# Design review: a nanobody against a DUF5675 domain protein

The starting design is a 113-residue nanobody that sets all three of its CDR loops against a mostly nonpolar patch of a DUF5675 domain-containing protein from an unclassified Caudoviricetes phage. All structures and binding effects described here come from a prediction model, not from laboratory measurement.

Target sequence: MSSNPIVYLDRYPSTDQGTLGRLTLPNGVELATIELPDRDNKPRVSRILAGRYRCTKWSSKKFGNVWILHDTKGRSYILIHKGNVAGDTALGFKTHSAGCILVGLKAGLIWGQLAVTNSGSALRKCHEALDEYDEFYIQIEDF

Starting design: QVQLQESGGGLVQAGGSLRLSCAASGNIFGFYLMGWYRQAPGKEREFVAAITLGGDTKYADSVKGRFTISRDNAKNTVYLQMNSLKPEDTAVYYCASIAFGYWGQGTQVTVSS

This is the structural model for those sequences.
């Protein structure tokens, strides 16, 4: 009998400019996400594998108060944090992610590239929905 | 950034067929995941089908085997071929740029028994 909430991440198809997704918070708020393209779980260049991950609070100087995913199979320091783009840099696209999940209010274009926008506001909505929990799960599903 | 125009709706007898079209214009990345949703009176809008730029497809269980989504990338047009139509398929059908949240105006499909 678990009371830990589940955050749902429903991915759209991977592209070289990133993987857009829909994030559903426990309070029913829906946000947009972007992650790196599917590159077979390779560190620093790929989105992580689909699945269910335990999440806890994490603080760092760079990102402030955010969340870390645990047991990310061959990956480390996978966070949910703010940022706008997550493209394949070997193909000349920009990225704010080395594997982390970036949140925004909606999908859009920045510099002509797939992006999420209003990432700071989206992170605040994550805090509103998630700060009361010491632990939650994120369920990540591929399209 | 993306403009969507549906066509092809109408009245058809049960067991019949219709083909819907959706002409898209605007940013090509808004075209990378296109789909169809429908809304019957008094019901919430529901997913019908989706297609990626590369041609991969996904369907709602209620339409699998009867509906086929396709696209012509040269014309920036997405199609929904609807076969073996049933009265419960009666709805307004909307074309969507799914990841970006853009919608067309909708086209009415009415299936008479």
């Amino acid at each position: 009998m678990s009371s830990n909430p589940i955050v749902y991440l429903d991915r759209y198809p991977s592209t070289d400019q990133g993987t857009l997704g829909r994030l559903t918070l426990p309070n029913g708020v829906e946000l947009a996400t972007i992650e790196l393209p599917d590159r077979d779980n390779k560190p620093r260049v790929s989105r992580i594998l689909a699945g269910r991950y335990r999440c806890t609070k994490w603080s760092s100087k760079k990102f402030g108060n955010v969340w870390i995913l645990h047991d990310t199979k061959g990956r480390s320091y996978i966070l949910i944090h703010k940022g706008n783009v997550a493209g394949d840099t070997a193909l000349g696209f920009k990225t704010h992610s080395a594997g982390c999940i970036l949140v925004g209010l909606k999908a859009g274009l920045i510099w002509g590239q797939l992006a999420v926008t209003n990432s700071g506001s989206a992170l605040r909505k994550c805090h509103e929905a998630l700060d009361e929990y010491d632990e939650f799960y994120i369920q990540i599903e591929d399209f | 950034q993306v403009q969507l125009q549906e066509s092809g709706g109408g009245l058809v007898q049960a067991g019949g067929s219709l083909r819907l079209s959706c002409a898209a214009s605007g940013n090509i990345f808004g075209f990378y995941l296109m789909g169809w949703y429908r809304q019957a009176p008094g019901k919430e809008r529901e997913f019908v089908a989706a297609i990626t730029l590369g041609g991969d497809t996904k369907y709602a269980d209620s339409v699998k085997g009867r509906f086929t989504i396709s696209r012509d990338n040269a014309k920036n047009t997405v199609y929904l071929q609807m076969n073996s139509l049933k009265p419960e398929d009666t709805a307004v059908y909307y074309c969507a740029s799914i990841a970006f949240g853009y919608w067309g105006q909708g086209t009415q499909v009415t299936v008479s028994s």

Numbering runs sequentially along each chain, without an antibody scheme. In CDR1, the binder's N27 lies against target L109, F29 against target Q17 and L114, Y32 against target T15 and L20, and L33 against target Y12, P13 and F143. In CDR2, the binder's T52 meets target P13 and K58 meets target F143. In CDR3, the binder's I98 and A99 rest on target Y12, while F100 covers the target strand residues A107, G108, L109 and L114.

Each design is built on the current lead, the best design so far, and compared with it.

## L to K at position 33 and I to V at position 98

Per the model, these edits probably impair recognition of the target severely. In the starting design, both binder residues touch target Y12, and L33 also reaches target P13 and F143. The variant cannot be placed reliably, so its contacts are unknown. Burying a lysine charge on this nonpolar surface could be costly, but the shorter valine may also contribute.

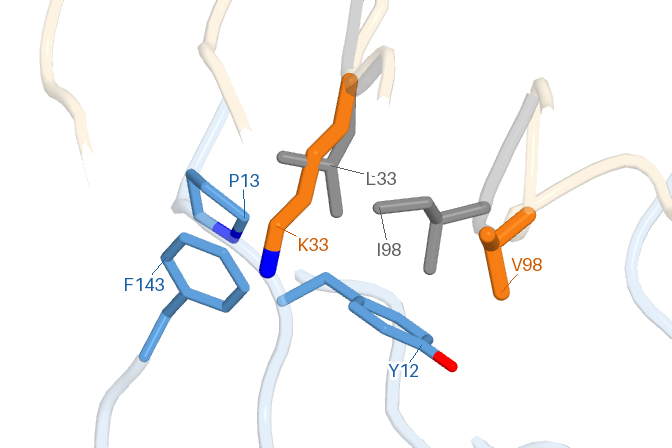
L to K at position 33 and I to V at position 98 are laid onto the earlier pose near target Y12, P13 and F143, with old side chains gray, new ones orange and target residues blue. These views use one predicted model apiece and draw its polar contacts as dashes; the text follows the consensus of the predictions, so the two can differ.

## N to Y at position 27

With this edit, predicted binding weakens. Tyrosine touches target L109 just as asparagine does, but the binder's F29 loses target L114 and its F100 loses target L109. The bulky ring may displace its neighbors without finding a new partner.

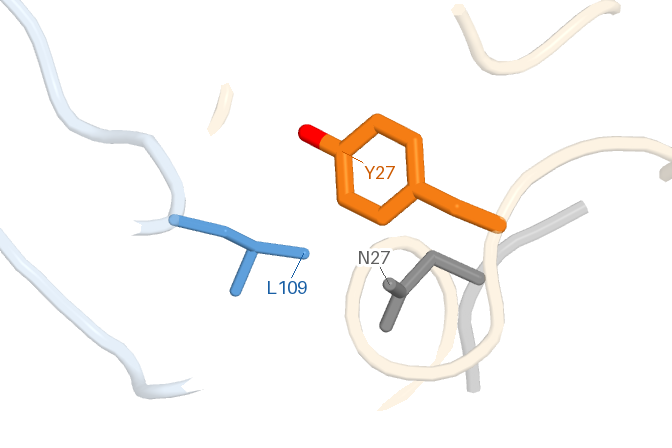
N to Y at position 27 is shown with target L109.

## G to L at position 30

Relative to the current lead, this edit makes the nanobody a better predicted binder. Glycine has no lasting contact, whereas leucine settles against target L109, plausibly burying more nonpolar surface. The gain comes even though the binder's F29 loosens from target Q17 and L114 and its F100 leaves target L109. This design becomes the current lead.

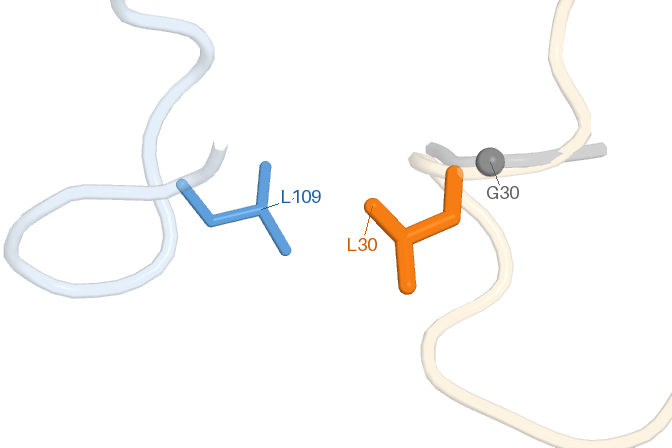
G to L at position 30 is shown with target L109.

## A to Y at position 99

For this variant, the modelled interface binds far worse. Alanine touches only target Y12. Tyrosine keeps that contact, adds target T15, L20 and L114, and forms a hydrogen bond to the backbone of target P13. However, the binder's F100 loses the contact it has with target L20 in the current lead. The ring probably crowds a close-fitting spot, and the added contacts do not compensate.

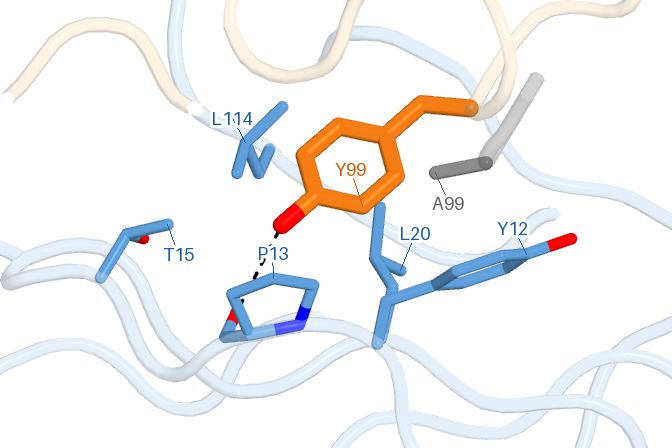
A to Y at position 99 is shown with target Y12, P13, T15, L20 and L114.

## D to S at position 56 and G to D at position 101

Given these edits, the variant is expected to surpass the current lead in binding the target. Neither binder position, in CDR2 and CDR3 respectively, holds a stable target contact before or after, so contacts do not explain the gain. Moving a negative charge or changing loop flexibility might matter, but neither edit can be credited alone. Both are carried forward.

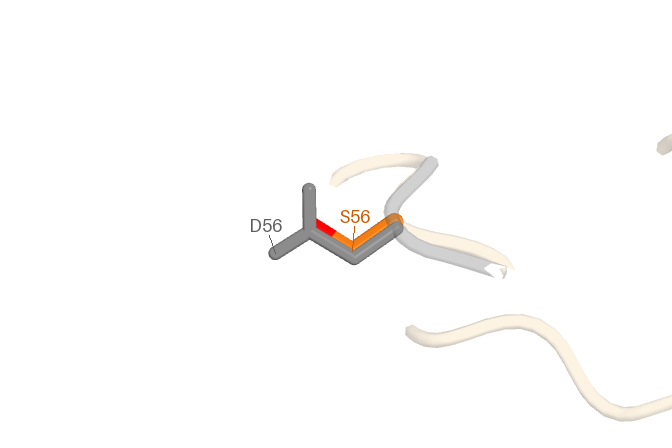
D to S at position 56 is shown, with no target residue near enough to draw.

## A to D at position 50 and I to T at position 98

When these edits enter the current lead, predicted binding declines sharply. In the lead, the binder's A50 sits against target F143 and I98 against target Y12. The model finds no dependable placement for the variant. Both edits put polar groups where nonpolar ones face aromatic rings, a likely penalty, although their separate effects are unknown.

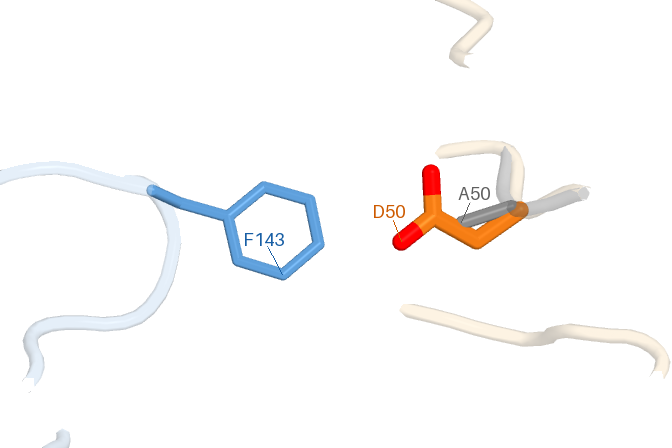
A to D at position 50 is shown with target F143.

## F to L at position 29

Per the model, this edit probably enhances recognition of the target. In the current lead, the binder's F29 only grazes target Q17, L109, G112 and L114. Leucine makes firm contact with target Q17 and L109, suggesting that a smaller, branched side chain seats better beside the binder's L30. This design becomes the current lead.

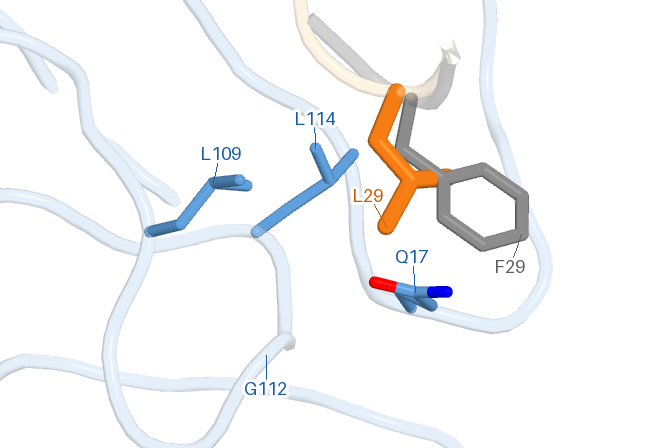
F to L at position 29 is shown with target Q17, L109, G112 and L114.

## L to F at position 30

With this edit, predicted binding holds about steady. Phenylalanine lies against target L109 as leucine does, so the position appears to need nonpolar cover without rewarding extra size. The current lead keeps leucine.

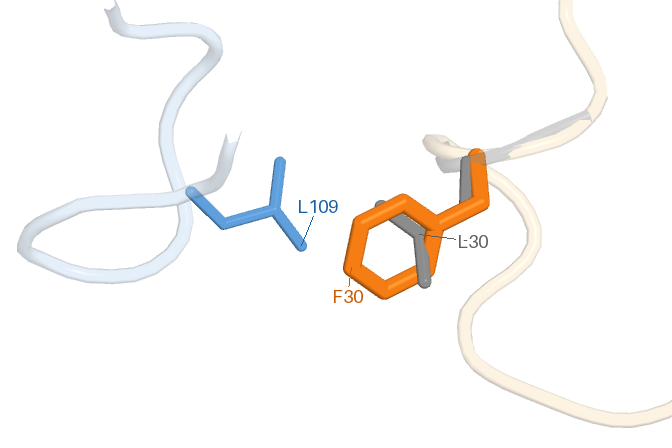
L to F at position 30 is shown with target L109.

## K to I at position 58

Relative to the current lead, this edit makes the nanobody a poorer predicted binder. Both side chains touch target F143, so the contacts leave the loss unexplained. Lysine's long, flexible chain or its charge may suit that ring better than a short, branched hydrocarbon does.

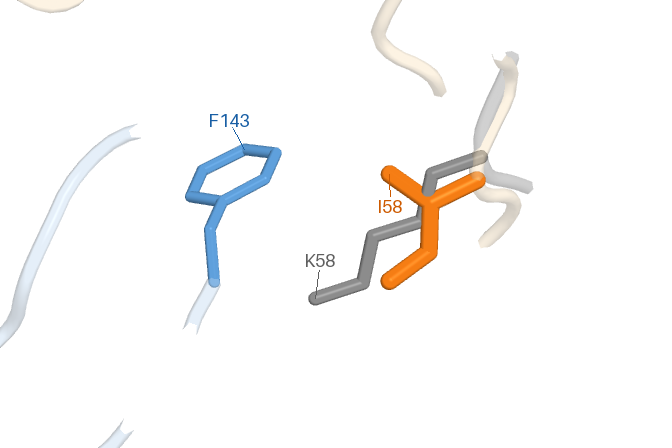
K to I at position 58 is shown with target F143.

## L to M at position 33

For this variant, the modelled interface binds much worse. Methionine retains leucine's contacts with target Y12, P13 and F143, but the binder's Y32 loses target L114 and its A50 loses target F143. Nonpolar character alone seems insufficient here, and leucine's branched shape may help position the surrounding residues.

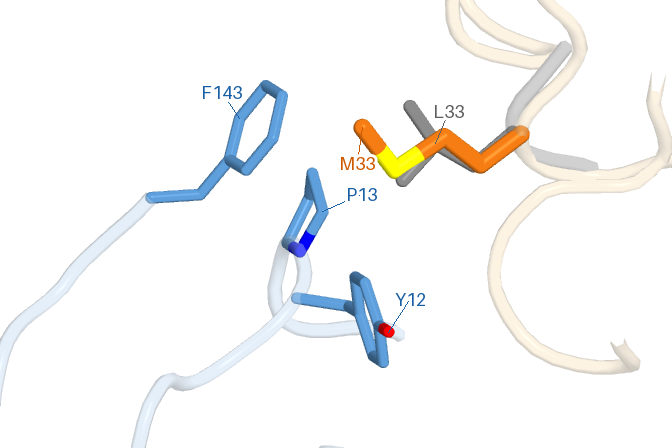
L to M at position 33 is shown with target Y12, P13 and F143.

## Y to L at position 32

Given this edit, the variant is expected to fall far short of the current lead in binding. The binder's tyrosine spans target T15, L20 and L114, while leucine reaches only L114. The long, flat side chain probably bridges the target's loop and strands in a way leucine cannot.

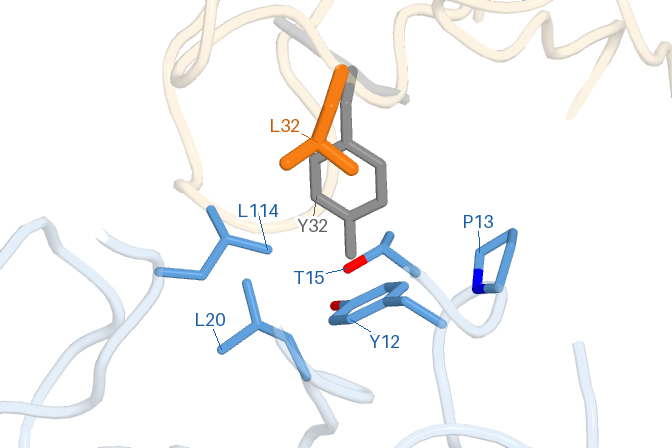
Y to L at position 32 is shown with target Y12, P13, T15, L20 and L114.

## F to N at position 100

When this edit enters the current lead, predicted binding declines. The binder's phenylalanine covers target L20, A107, G108 and L114. Asparagine merely brushes the first three and misses L114. A small polar amide is probably a poor cover for this nonpolar strand surface.

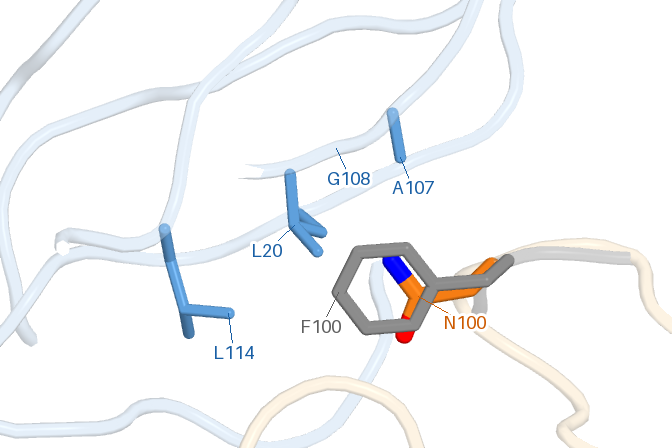
F to N at position 100 is shown with target L20, A107, G108 and L114.

## Y to L at position 32 and A to Y at position 99

Per the model, this pair probably impairs recognition of the target severely, as each edit does alone. The binder's L32 again keeps only target L114. Its Y99 touches target Y12 and L20 and hydrogen-bonds to the backbone of target P13, while its F100 again loses target L20. A tyrosine supplied by CDR3 apparently cannot replace the one in CDR1.

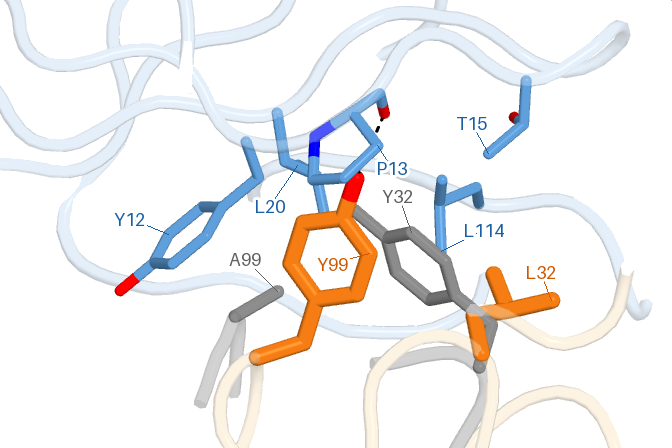
A to Y at position 99 and Y to L at position 32 are shown with target Y12, P13, T15, L20 and L114.

## F to W at position 100

With this edit, predicted binding weakens greatly. Tryptophan keeps phenylalanine's contacts with target L20, A107, G108 and L114 and adds target L109, so lost contacts are not the explanation. The larger ring system may fit under strain. Together with the asparagine result, this suggests that phenylalanine is close to the preferred size.

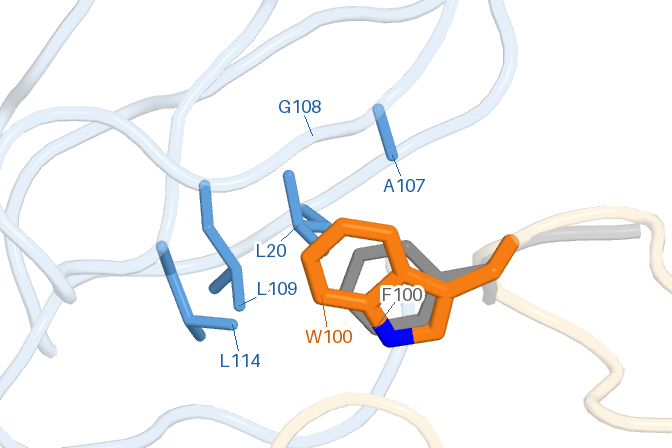
F to W at position 100 is shown with target L20, A107, G108, L109 and L114.

## L to H at position 33

Relative to the current lead, this edit makes the nanobody a far poorer predicted binder. Histidine still touches target P13 and F143 but gives up leucine's contact with target Y12. The binder's A50 also loses target F143, as it does with methionine at position 33, which again points to a need for leucine's shape.

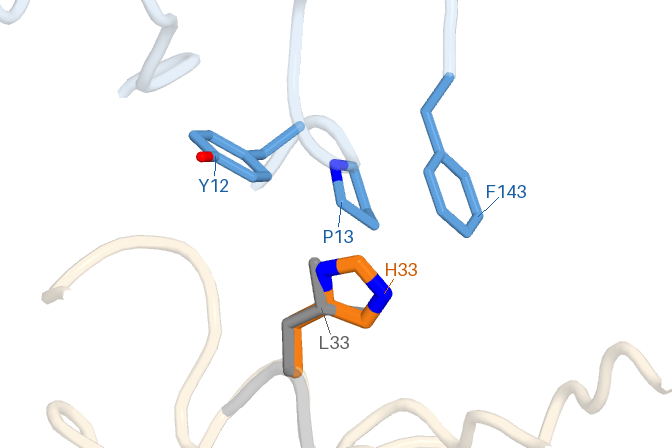
L to H at position 33 is shown with target Y12, P13 and F143.

## K to N at position 58 and A to V at position 99

For this variant, the modelled interface binds far worse. The binder's N58 lacks lysine's contact with target F143, while its V99 keeps target Y12 and adds target L20. Meanwhile, the binder's L33 and I98 lose target Y12 and its A50 loses target F143. Valine may wedge the surfaces apart, or asparagine may remove a support; this design cannot separate the two.

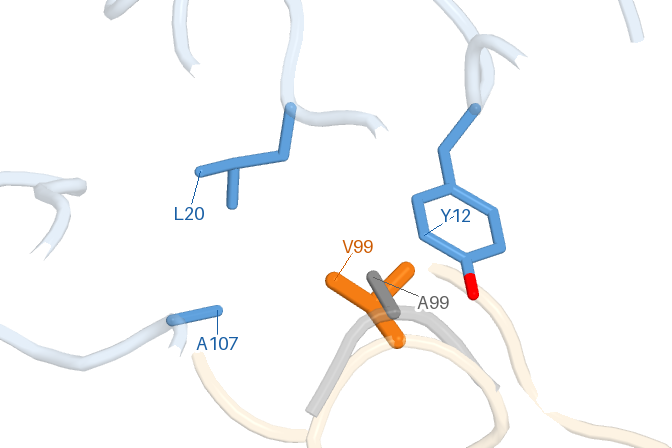
A to V at position 99 is shown with target Y12, L20 and A107.

## I to P at position 28 and F to L at position 31

Given these edits, the variant is expected to roughly equal the current lead in binding. Neither CDR1 position has a persistent target contact before or after, which may explain the tolerance, although the binder's Y32 loses target L114. The edits are not carried forward.

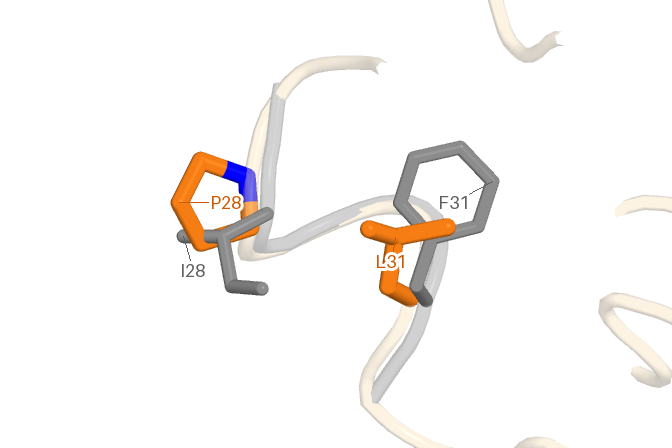
I to P at position 28 and F to L at position 31 are shown, with no target residue near enough to draw.

## The resulting design and what the target favors

The best design overall carries F to L at position 29, G to L at position 30, D to S at position 56 and G to D at position 101. It is predicted to bind far better than the starting design, and the model is confident in its interface.

Final design: QVQLQESGGGLVQAGGSLRLSCAASGNILLFYLMGWYRQAPGKEREFVAAITLGGSTKYADSVKGRFTISRDNAKNTVYLQMNSLKPEDTAVYYCASIAFDYWGQGTQVTVSS

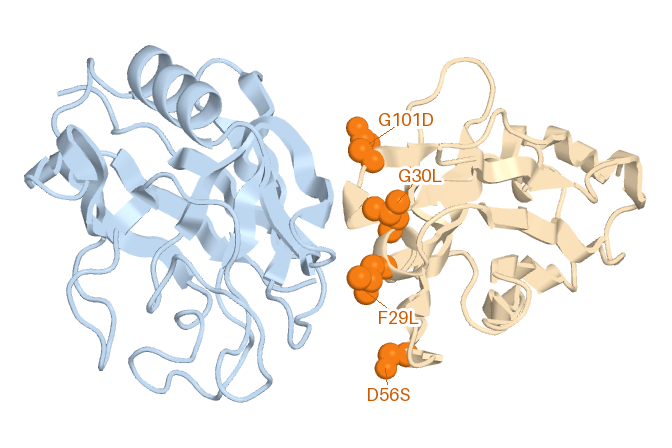
The whole final complex shows the target in pale blue and the binder in pale orange, with side chains that differ from the start as orange spheres.

The predictions favor closely fitted nonpolar side chains. Around target Y12, P13 and F143, they favor the binder's L33, which resists even a change to methionine, and lysine over isoleucine at position 58. The binder's A50 and I98 also sit here and are sensible to keep, though they are only changed in paired edits. Across the target's strands, the predictions favor the binder's Y32, bridging target T15, L20 and L114, and F100, covering target L20, A107, G108 and L114. Binder position 99 appears to need a small residue such as alanine.

The gains traceable to single edits lie beside target L109, where the model favors leucine at binder position 29 and leucine or phenylalanine at 30. Binder S56 and D101 are favored as a pair, for reasons that remain unclear.

The predictions argue against extra bulk at binder positions 27, 99 and 100, a shorter side chain at 32, and polar replacements in the nonpolar core. Against this target, added contacts alone are a poor guide to predicted binding, especially when neighboring residues lose theirs.